Antibody variants against the hydrogenase maturation factor HypA

The surface this antibody covered was mostly helical: the first helix of the target, a second helix beside it, and the loop that follows. The target was HypA from Eubacteriales, a protein that helps deliver nickel to hydrogenases. Every structure here, and every verdict on whether a mutation strengthened, weakened or preserved binding, came from computation rather than measurement.

Target sequence: MHEISVVYDAIRIASENGQKNNIKSINKIFMRIGEFSCINEKSLNFAFDLLKKDTICEDASIIVETIKAKSLCNYCNEEFFIDYTNKICPKCKRHSSNIIGGHEILVWKIEGE

Starting antibody Fv: VH: QVQLVQSGAEVKKPGASVKVSCKASGYTFTNSFINWMRQAPGQGLEWMGWILPGVGETTYADKFQGRVTFTLDTSISTAYMELSRLRSDDTAVYYCARGYLGGYFTGILDIWGQGTLVTVSS VL: DVVMTQSPLSLPVTLGQPASISCRSSQSSSQGDGWITLHWYLQKPGQSPQLLIYEISNRFSGVPDRFSGSGSGTDFTLKISRVEAEDVGVYYCMQSRGLLKTFGQGTKLEIK

Backbone model:
């Protein structure tokens, strides 16, 4: 998923929902972005600043909440946080490949007037 | 004065590659899309894809996926289009154009390069 | 895949008479599922294409008011109220579907 496509979808979703609710100007777009999404926040904000021009989102900012990556241990049936260097279940010490979180890219809230 | 200036005409053999340059001036290169189009002799315009110089992200039209590559040299405000494994039906004038994303992603192509004729013949 | 179909493909016109060019999309324009709009370009003989009409009906800077665009859904029209010699060339519609673009085949306008 590339930053331009993510920003395009964010502006589209925010604008459609803003119009449905008679919002004339969107001030904030709240996003949840997983650690494993491969999204660079600086590039995301650069693309957003460029693509928002002459839209209902022109004066908006993106507020990013980073979602930590998680795995589910197939042996212990427990969730645990992971990163790129450590995917070992803390209980059974087995490697887990069952990633259940960290790839999120979604708009969950907008604010405007 | 905003303009896009392209490299000169090229003659290539089938199987070769060609790389066309597009030099921008008069605006901030990183702030606008560069789109690529082609036009075979006597035929219509075909959109090939775009690159956004500030991000380096690309999109290629399905027909060209796997054969075309867009690249940049931002230090000289220049975009490049490389087309590989050339066939005789790739003979065309190739255009770059600045893409302006105004109001809700209208995607207009407001400034065009002069075109680069690429001839593929055996 | 979207196909843009122009009609007619060849349009001979007498100077001073009106001209009309159609463009039809294989997919309808819709709000809420990617923004879809339509633009018109003119390629004069020996020149690069130039923007005439953007977002269906807006004339680009410097375009004479004898050019107008209209349409909705799948059907769009470019009209020239009085054709002049400088209007000779090939007219293209182009649909923007989000970040993707599709040209029509072109309509060659000629003076009889």
């Amino acid at each position: 998923m590339h930053e331009i496509s993510v920003v395009y979808d964010a502006i589209r979703i925010a604008s459609e929902n803003g119009q449905k609710n008679n919002i004339k100007s969107i001030n904030k777009i709240f996003m949840r972005i997983g650690e494993f999404s491969c999204i660079n926040e600086k590039s995301l904000n650069f693309a957003f600043d460029l693509l928002k021009k002459d839209t209902i989102c022109e004066d908006a900012s993106i507020i990013v909440e980073t979602i930590k990556a998680k795995s589910l241990c197939n042996y212990c049936n427990e969730e645990f946080f992971i990163d790129y260097t450590n995917k070992i279940c803390p209980k059974c010490k087995r490697h887990s490949s069952n990633i259940i979180g960290g790839h999120e890219i979604l708009v969950w809230k907008i604010e405007g007037e | 004065q905003v303009q896009l200036v392209q490299s000169g005409a090229e003659v290539k053999k089938p199987g070769a590659s060609v790389k066309v340059s597009c030099k921008a001036s008069g605006y901030t290169f990183t702030n606008s899309f560069i789109n690529w189009m082609r036009q075979a002799p006597g035929q219509g315009l075909e959109w090939m894809g775009w690159i956004l110089p500030g991000v380096g992200e690309t999109t290629y039209a399905d027909k060209f996926q796997g054969r075309v590559t867009f690249t940049l040299d931002t230090s000289i405000s220049t975009a490049y289009m490389e087309l590989s494994r050339l066939r005789s039906d790739d003979t065309a004038v190739y255009y770059c154009a600045r893409g302006y994303l105004g109001g809700y992603f209208t995607g207009i192509l407001d400034i065009w390069g002069q075109g680069t004729l690429v001839t593929v013949s055996s | 895949d979207v196909v843009m179909t122009q009609s007619p493909l060849s349009l001979p016109v007498t100077l001073g008479q009106p001209a009309s060019i159609s463009c039809r999309s294989s997919q309808s324009s819709s709000q809420g599922d990617g923004w879809i709009t339509l633009h018109w370009y003119l390629q004069k003989p020996g020149q690069s294409p130039q923007l005439l009409i953007y977002e269906i009906s807006n004339r680009f800077s410097g375009v004479p008011d004898r050019f107008s665009g209209s349409g909705s859904g799948t059907d769009f029209t470019l009209k020239i109220s009085r054709v002049e010699a400088e209007d000779v060339g090939v007219y293209y519609c182009m649909q923007s579907r989000g970040l993707l673009k599709t040209f029509g085949q072109g309509t060659k306008l000629e003076i009889k």

We will number residues sequentially along each chain, marking the antibody's VH or VL. At the start, VH F33, W50, L52, V55 and L101 covered a hydrophobic patch formed by HypA I4, F46, L50 and L51, while VH E57 hydrogen-bonded to the backbone of HypA E3 and I4. VH F105 and VL W35 both lay against HypA Y8 and I11.

1. Our first mutant combined VH S32→R and VH G103→R. According to the prediction, it bound HypA better than the starting design. VH S32 had made no steady contact, whereas VH R32 formed a salt bridge with HypA D54 and a hydrogen bond to the K53 backbone. VH G103 had only grazed that loop, and its replacement hydrogen-bonded to the backbone of HypA K24 and I56. The pose also shifted, so neither arginine could be credited alone. Both were carried forward.

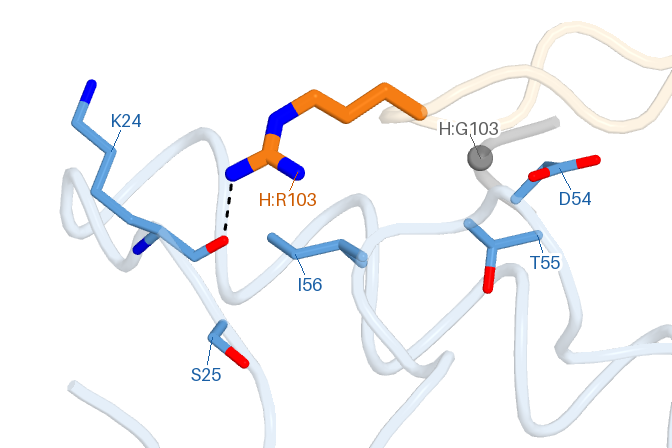
VH G103→R near HypA K24, D54, T55 and I56, with the old binder laid onto the new pose, the old side chain gray, the new one orange and target residues blue. Each close-up shows one of several predicted models, with close polar atoms joined by dashes; only those that persist from model to model count as bonds in the text.

2. The VL L99→N mutant showed greatly reduced predicted binding compared with the best design so far, and was dropped. This CDR-L3 leucine had rested against HypA Y8, and with asparagine the antibody could not be placed reliably. Since the two side chains are similar in size, the aromatic ring probably needed a nonpolar neighbour.

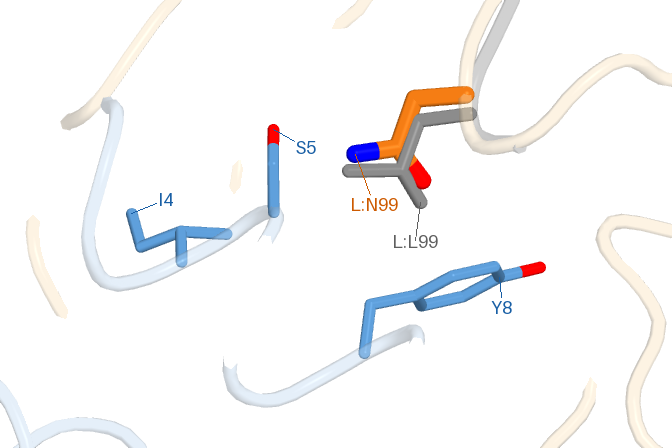
VL L99→N near HypA I4, S5 and Y8, with the mutant laid onto the earlier pose.

3. Under VH G54→L and VH F105→M, predicted affinity went down sharply, and neither was kept. VH G54, in CDR-H2, had skimmed HypA F46 and L50, while VH F105, in CDR-H3, had pressed against Y8 and R12. No dependable pose emerged. Crowding at the glycine or loss of the aromatic ring could have been responsible.

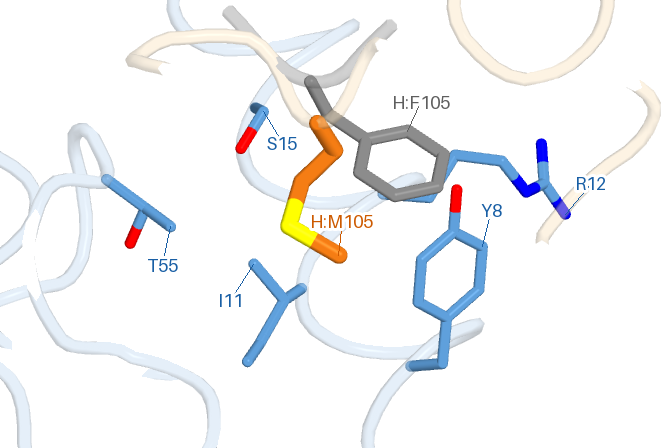
VH F105→M beside HypA Y8, I11, R12, S15 and T55.

4. Next came VH E57→L with VL W35→D. By the prediction, this mutant bound far worse than the best design so far, and it was set aside. VH E57 had leaned on HypA I4, and VL W35, in CDR-L1, on R12. You might expect aspartate to pair with that arginine, but the modelled complex was too uncertain to show what either mutation did.

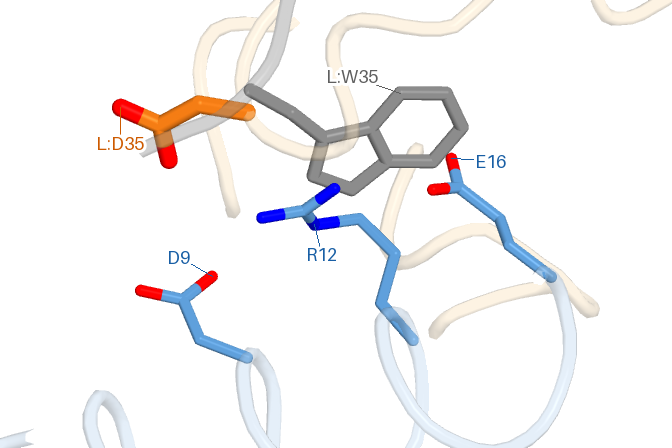
VL W35→D near HypA D9, R12 and E16, with the mutant laid onto the earlier pose.

5. The VH W50→I mutant showed much weaker computed binding and was discarded. The CDR-H2 tryptophan had been touching HypA M1, and the mutant had no convincing pose. A small branched side chain presumably could not fill the space of the broad ring, whether against the target or among the antibody's own loops.

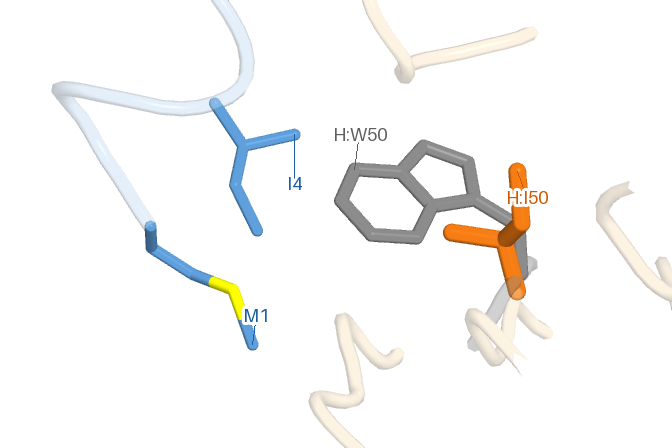
VH W50→I beside HypA M1 and I4.

6. With VH T59→K and VL G98→F, predicted affinity fell steeply, so the best design so far stood. Both original residues had sat at the fringe, VH T59 brushing HypA M1 and VL G98 brushing Y8. Perhaps there was no room for more bulk, but without a trustworthy pose that remained a guess.

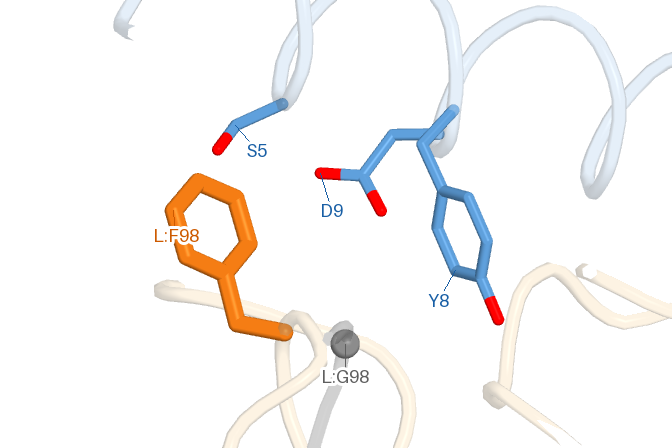
VL G98→F near HypA S5, Y8 and D9, with the mutant laid onto the earlier pose.

7. Then came VH G107→P with VL W35→S. According to the prediction, this mutant bound better than the best design so far, and it took over. The proline, like the glycine, only grazed HypA Y8. The serine touched HypA R12 less than the tryptophan had, but the backbone of neighbouring VL G34 gained a hydrogen bond to that arginine. The smaller residue may have let CDR-L1 settle differently, and proline may have stiffened CDR-H3.

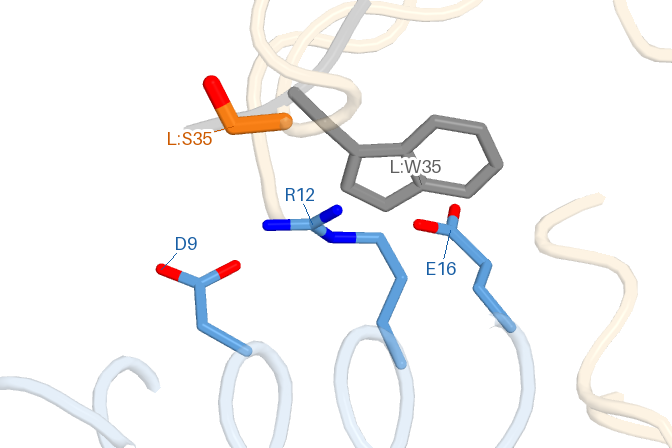
VL W35→S beside HypA D9, R12 and E16.

8. The VH R32→S mutant, restoring the original CDR-H1 residue, showed improved predicted binding and became the best design so far. The arginine had by then been hydrogen-bonding to the backbone of HypA L51 and K53, while the serine made no lasting contact. VH R103 lost its hydrogen bonds too. In exchange, VH Y100 gained one to HypA D54, and the VH F105 backbone gained one to Y8. Removing the arginine apparently let CDR-H3 sit more favorably.

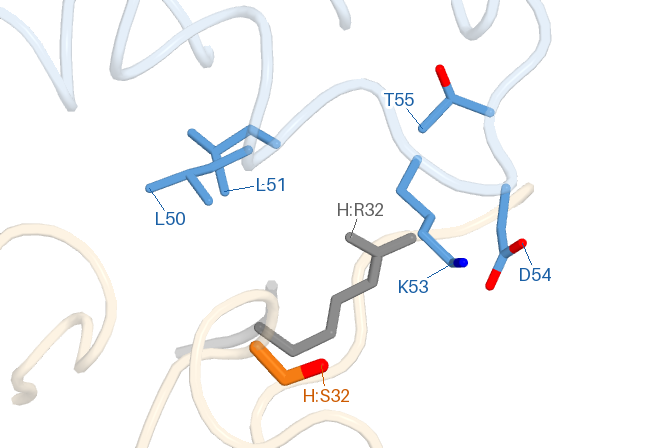
VH R32→S near HypA L50, L51, K53, D54 and T55.

9. Under VL D33→A and VL G34→Q, computed affinity went far down, and both were rejected. VL D33 had had no steady partner, and VL G34 had skimmed HypA R12 and E16. The new residues both brushed HypA D9, the alanine also I13. Meanwhile VH R103 regained its hydrogen bonds, and those to HypA D54 and Y8 disappeared. This suggested that altering CDR-L1 could unseat CDR-H3.

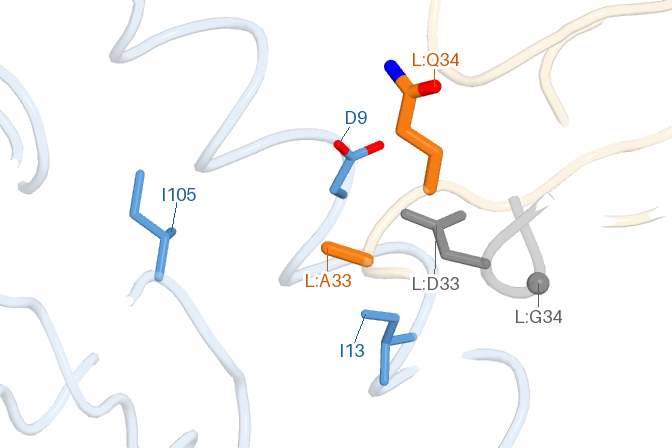
VL D33→A and G34→Q near HypA D9, I13 and I105, with the old binder laid onto the new pose.

10. The mutant with VH E57→N and VH P107→F was predicted to bind far worse than the best design so far, and went no further. VH E57 had rested on HypA H2 and I4, close to the like charge of E3, and VH P107 had come to lie against Y8. Any relief of repulsion may have been outweighed by lost packing or a bulky ring in CDR-H3, though there was no reliable pose to check.

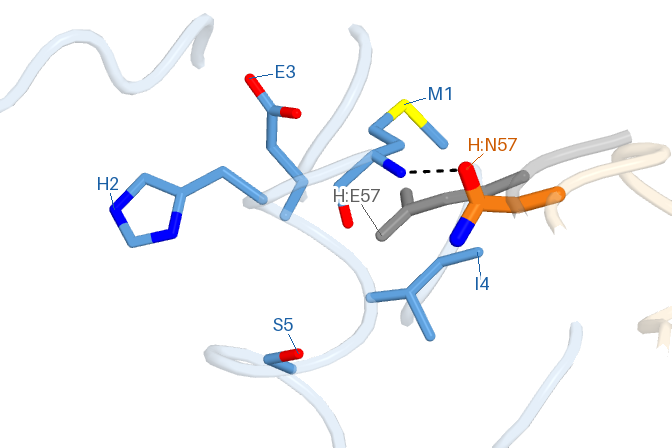
VH E57→N beside HypA M1, H2, E3, I4 and S5.

11. The VH G102→K and VL S35→R mutant showed sharply reduced binding in the model and was dropped. VL R35 kept the serine's contact with HypA R12 and even added a salt bridge to E16. But VH K102 lost the glycine's light touch on HypA K53 to T55, and VH F105 lost its hydrogen bond to Y8 and its contacts with S15 and E16. The salt bridge seemingly could not repay those losses.

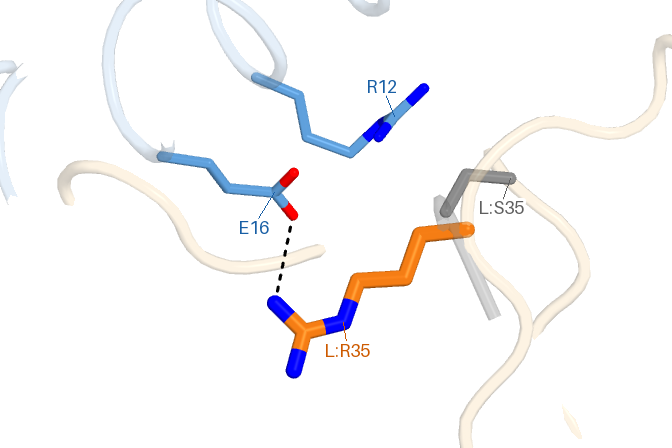
VL S35→R beside HypA R12 and E16.

12. Under VH N31→Y and VH F105→S, predicted affinity held roughly steady, and the best design so far was retained. VH Y31 lay against HypA L50 and K53, which the asparagine had merely grazed. VH S105 gave up the ring's contacts with HypA S15, E16 and Q19 but kept the backbone hydrogen bond to Y8. Either a gain offset a loss, or the ring mattered less than the backbone.

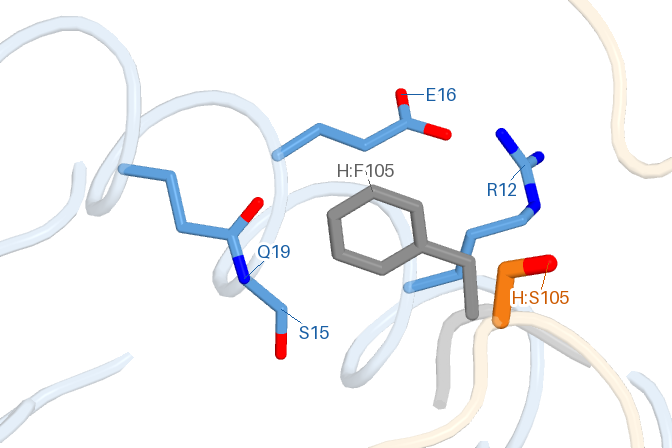
VH F105→S near HypA R12, S15, E16 and Q19.

13. VH Y100→N was paired with VL S35→G. According to the prediction, this mutant bound worse than the best design so far, and it was not kept. The asparagine lost the tyrosine's hydrogen bond to HypA D54, probably for lack of reach, and the glycine made only glancing contact with Y8 and R12. Either loss could have contributed.

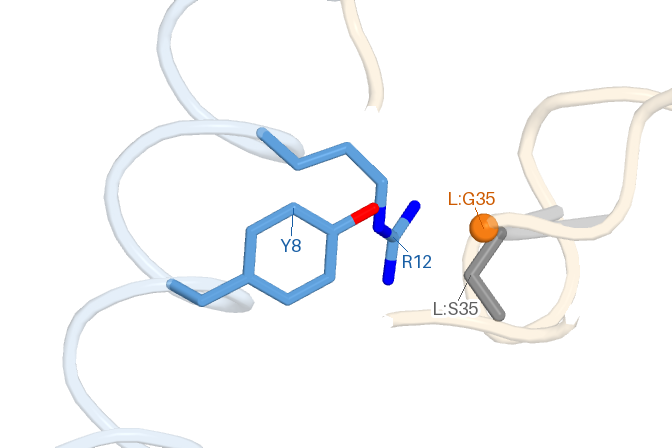
VL S35→G beside HypA Y8 and R12.

14. The VL S35→W mutant showed much poorer predicted binding, so serine stayed. Tryptophan covered HypA Y8 as well as R12, but VH F105 traded its backbone hydrogen bond to Y8 for packing against Y8 and I11, and VH L101 lost contact with T55. This single mutation isolated the preference for serine, and suggested that bulk here disturbed CDR-H3.

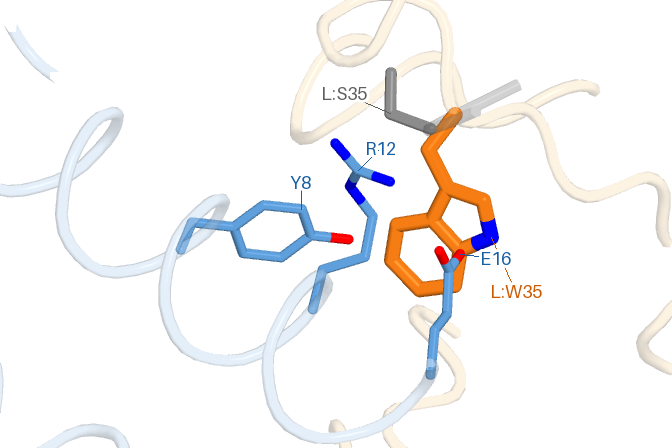
VL S35→W beside HypA Y8, R12 and E16.

15. With VL D33→I and VL G34→F, predicted affinity dropped a long way, and neither was adopted. The isoleucine, like the aspartate, had no steady partner, and the phenylalanine only brushed HypA R12, much as the glycine had. The contacts did not explain the result, although the loop may have depended on glycine's flexibility.

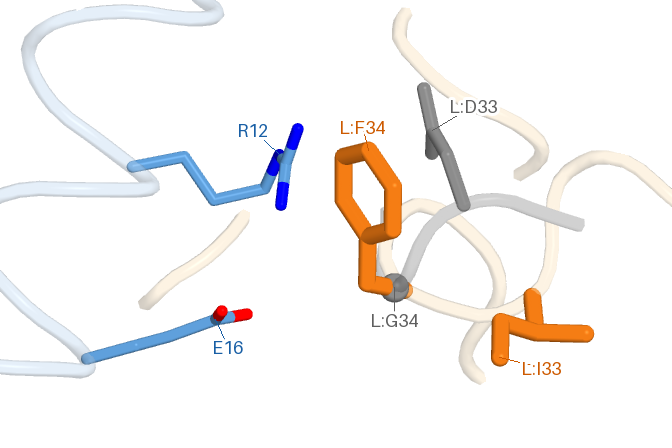
VL D33→I and G34→F near HypA R12 and E16.

The best design overall was mutant 8, which differed from the start by VH G103→R, VH G107→P and VL W35→S. It was predicted to bind far better than the start, with moderate confidence in its modelled interface.

Final sequence: VH: QVQLVQSGAEVKKPGASVKVSCKASGYTFTNSFINWMRQAPGQGLEWMGWILPGVGETTYADKFQGRVTFTLDTSISTAYMELSRLRSDDTAVYYCARGYLGRYFTPILDIWGQGTLVTVSS VL: DVVMTQSPLSLPVTLGQPASISCRSSQSSSQGDGSITLHWYLQKPGQSPQLLIYEISNRFSGVPDRFSGSGSGTDFTLKISRVEAEDVGVYYCMQSRGLLKTFGQGTKLEIK

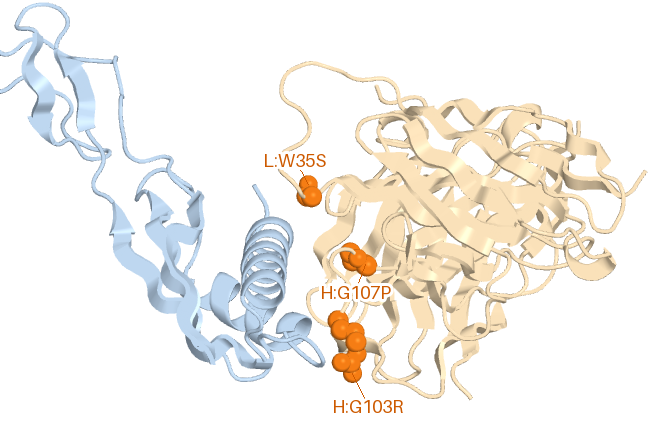
The final complex, with HypA pale blue, the antibody pale orange and the side chains that differ from the start as orange spheres.

So what did HypA want from a binder? The predictions favored aromatic and aliphatic cover for its I4, F46 and L51, supplied by VH F33, W50, L52 and V55, with isoleucine a poor substitute for the tryptophan. Around HypA Y8 they favored nonpolar neighbours, VL L99 together with VH L101 and P107, and a hydrogen bond from the backbone at VH 105. The best design also reached HypA D54 with the long hydrogen-bonding side chain of VH Y100 and met R12 with a small serine at VL 35. It retained VH R103, though that residue's contribution was never isolated.

The predictions argued against asparagine at VL 99, tryptophan at VL 35 and arginine at VH 32. Mutants that replaced the glycines at VH 54, VH 102, VL 34 or VL 98 also fared badly, though always alongside a second mutation. Above all, they favored preserving the fit of CDR-H3 against HypA Y8 and D54 over adding contacts at its expense.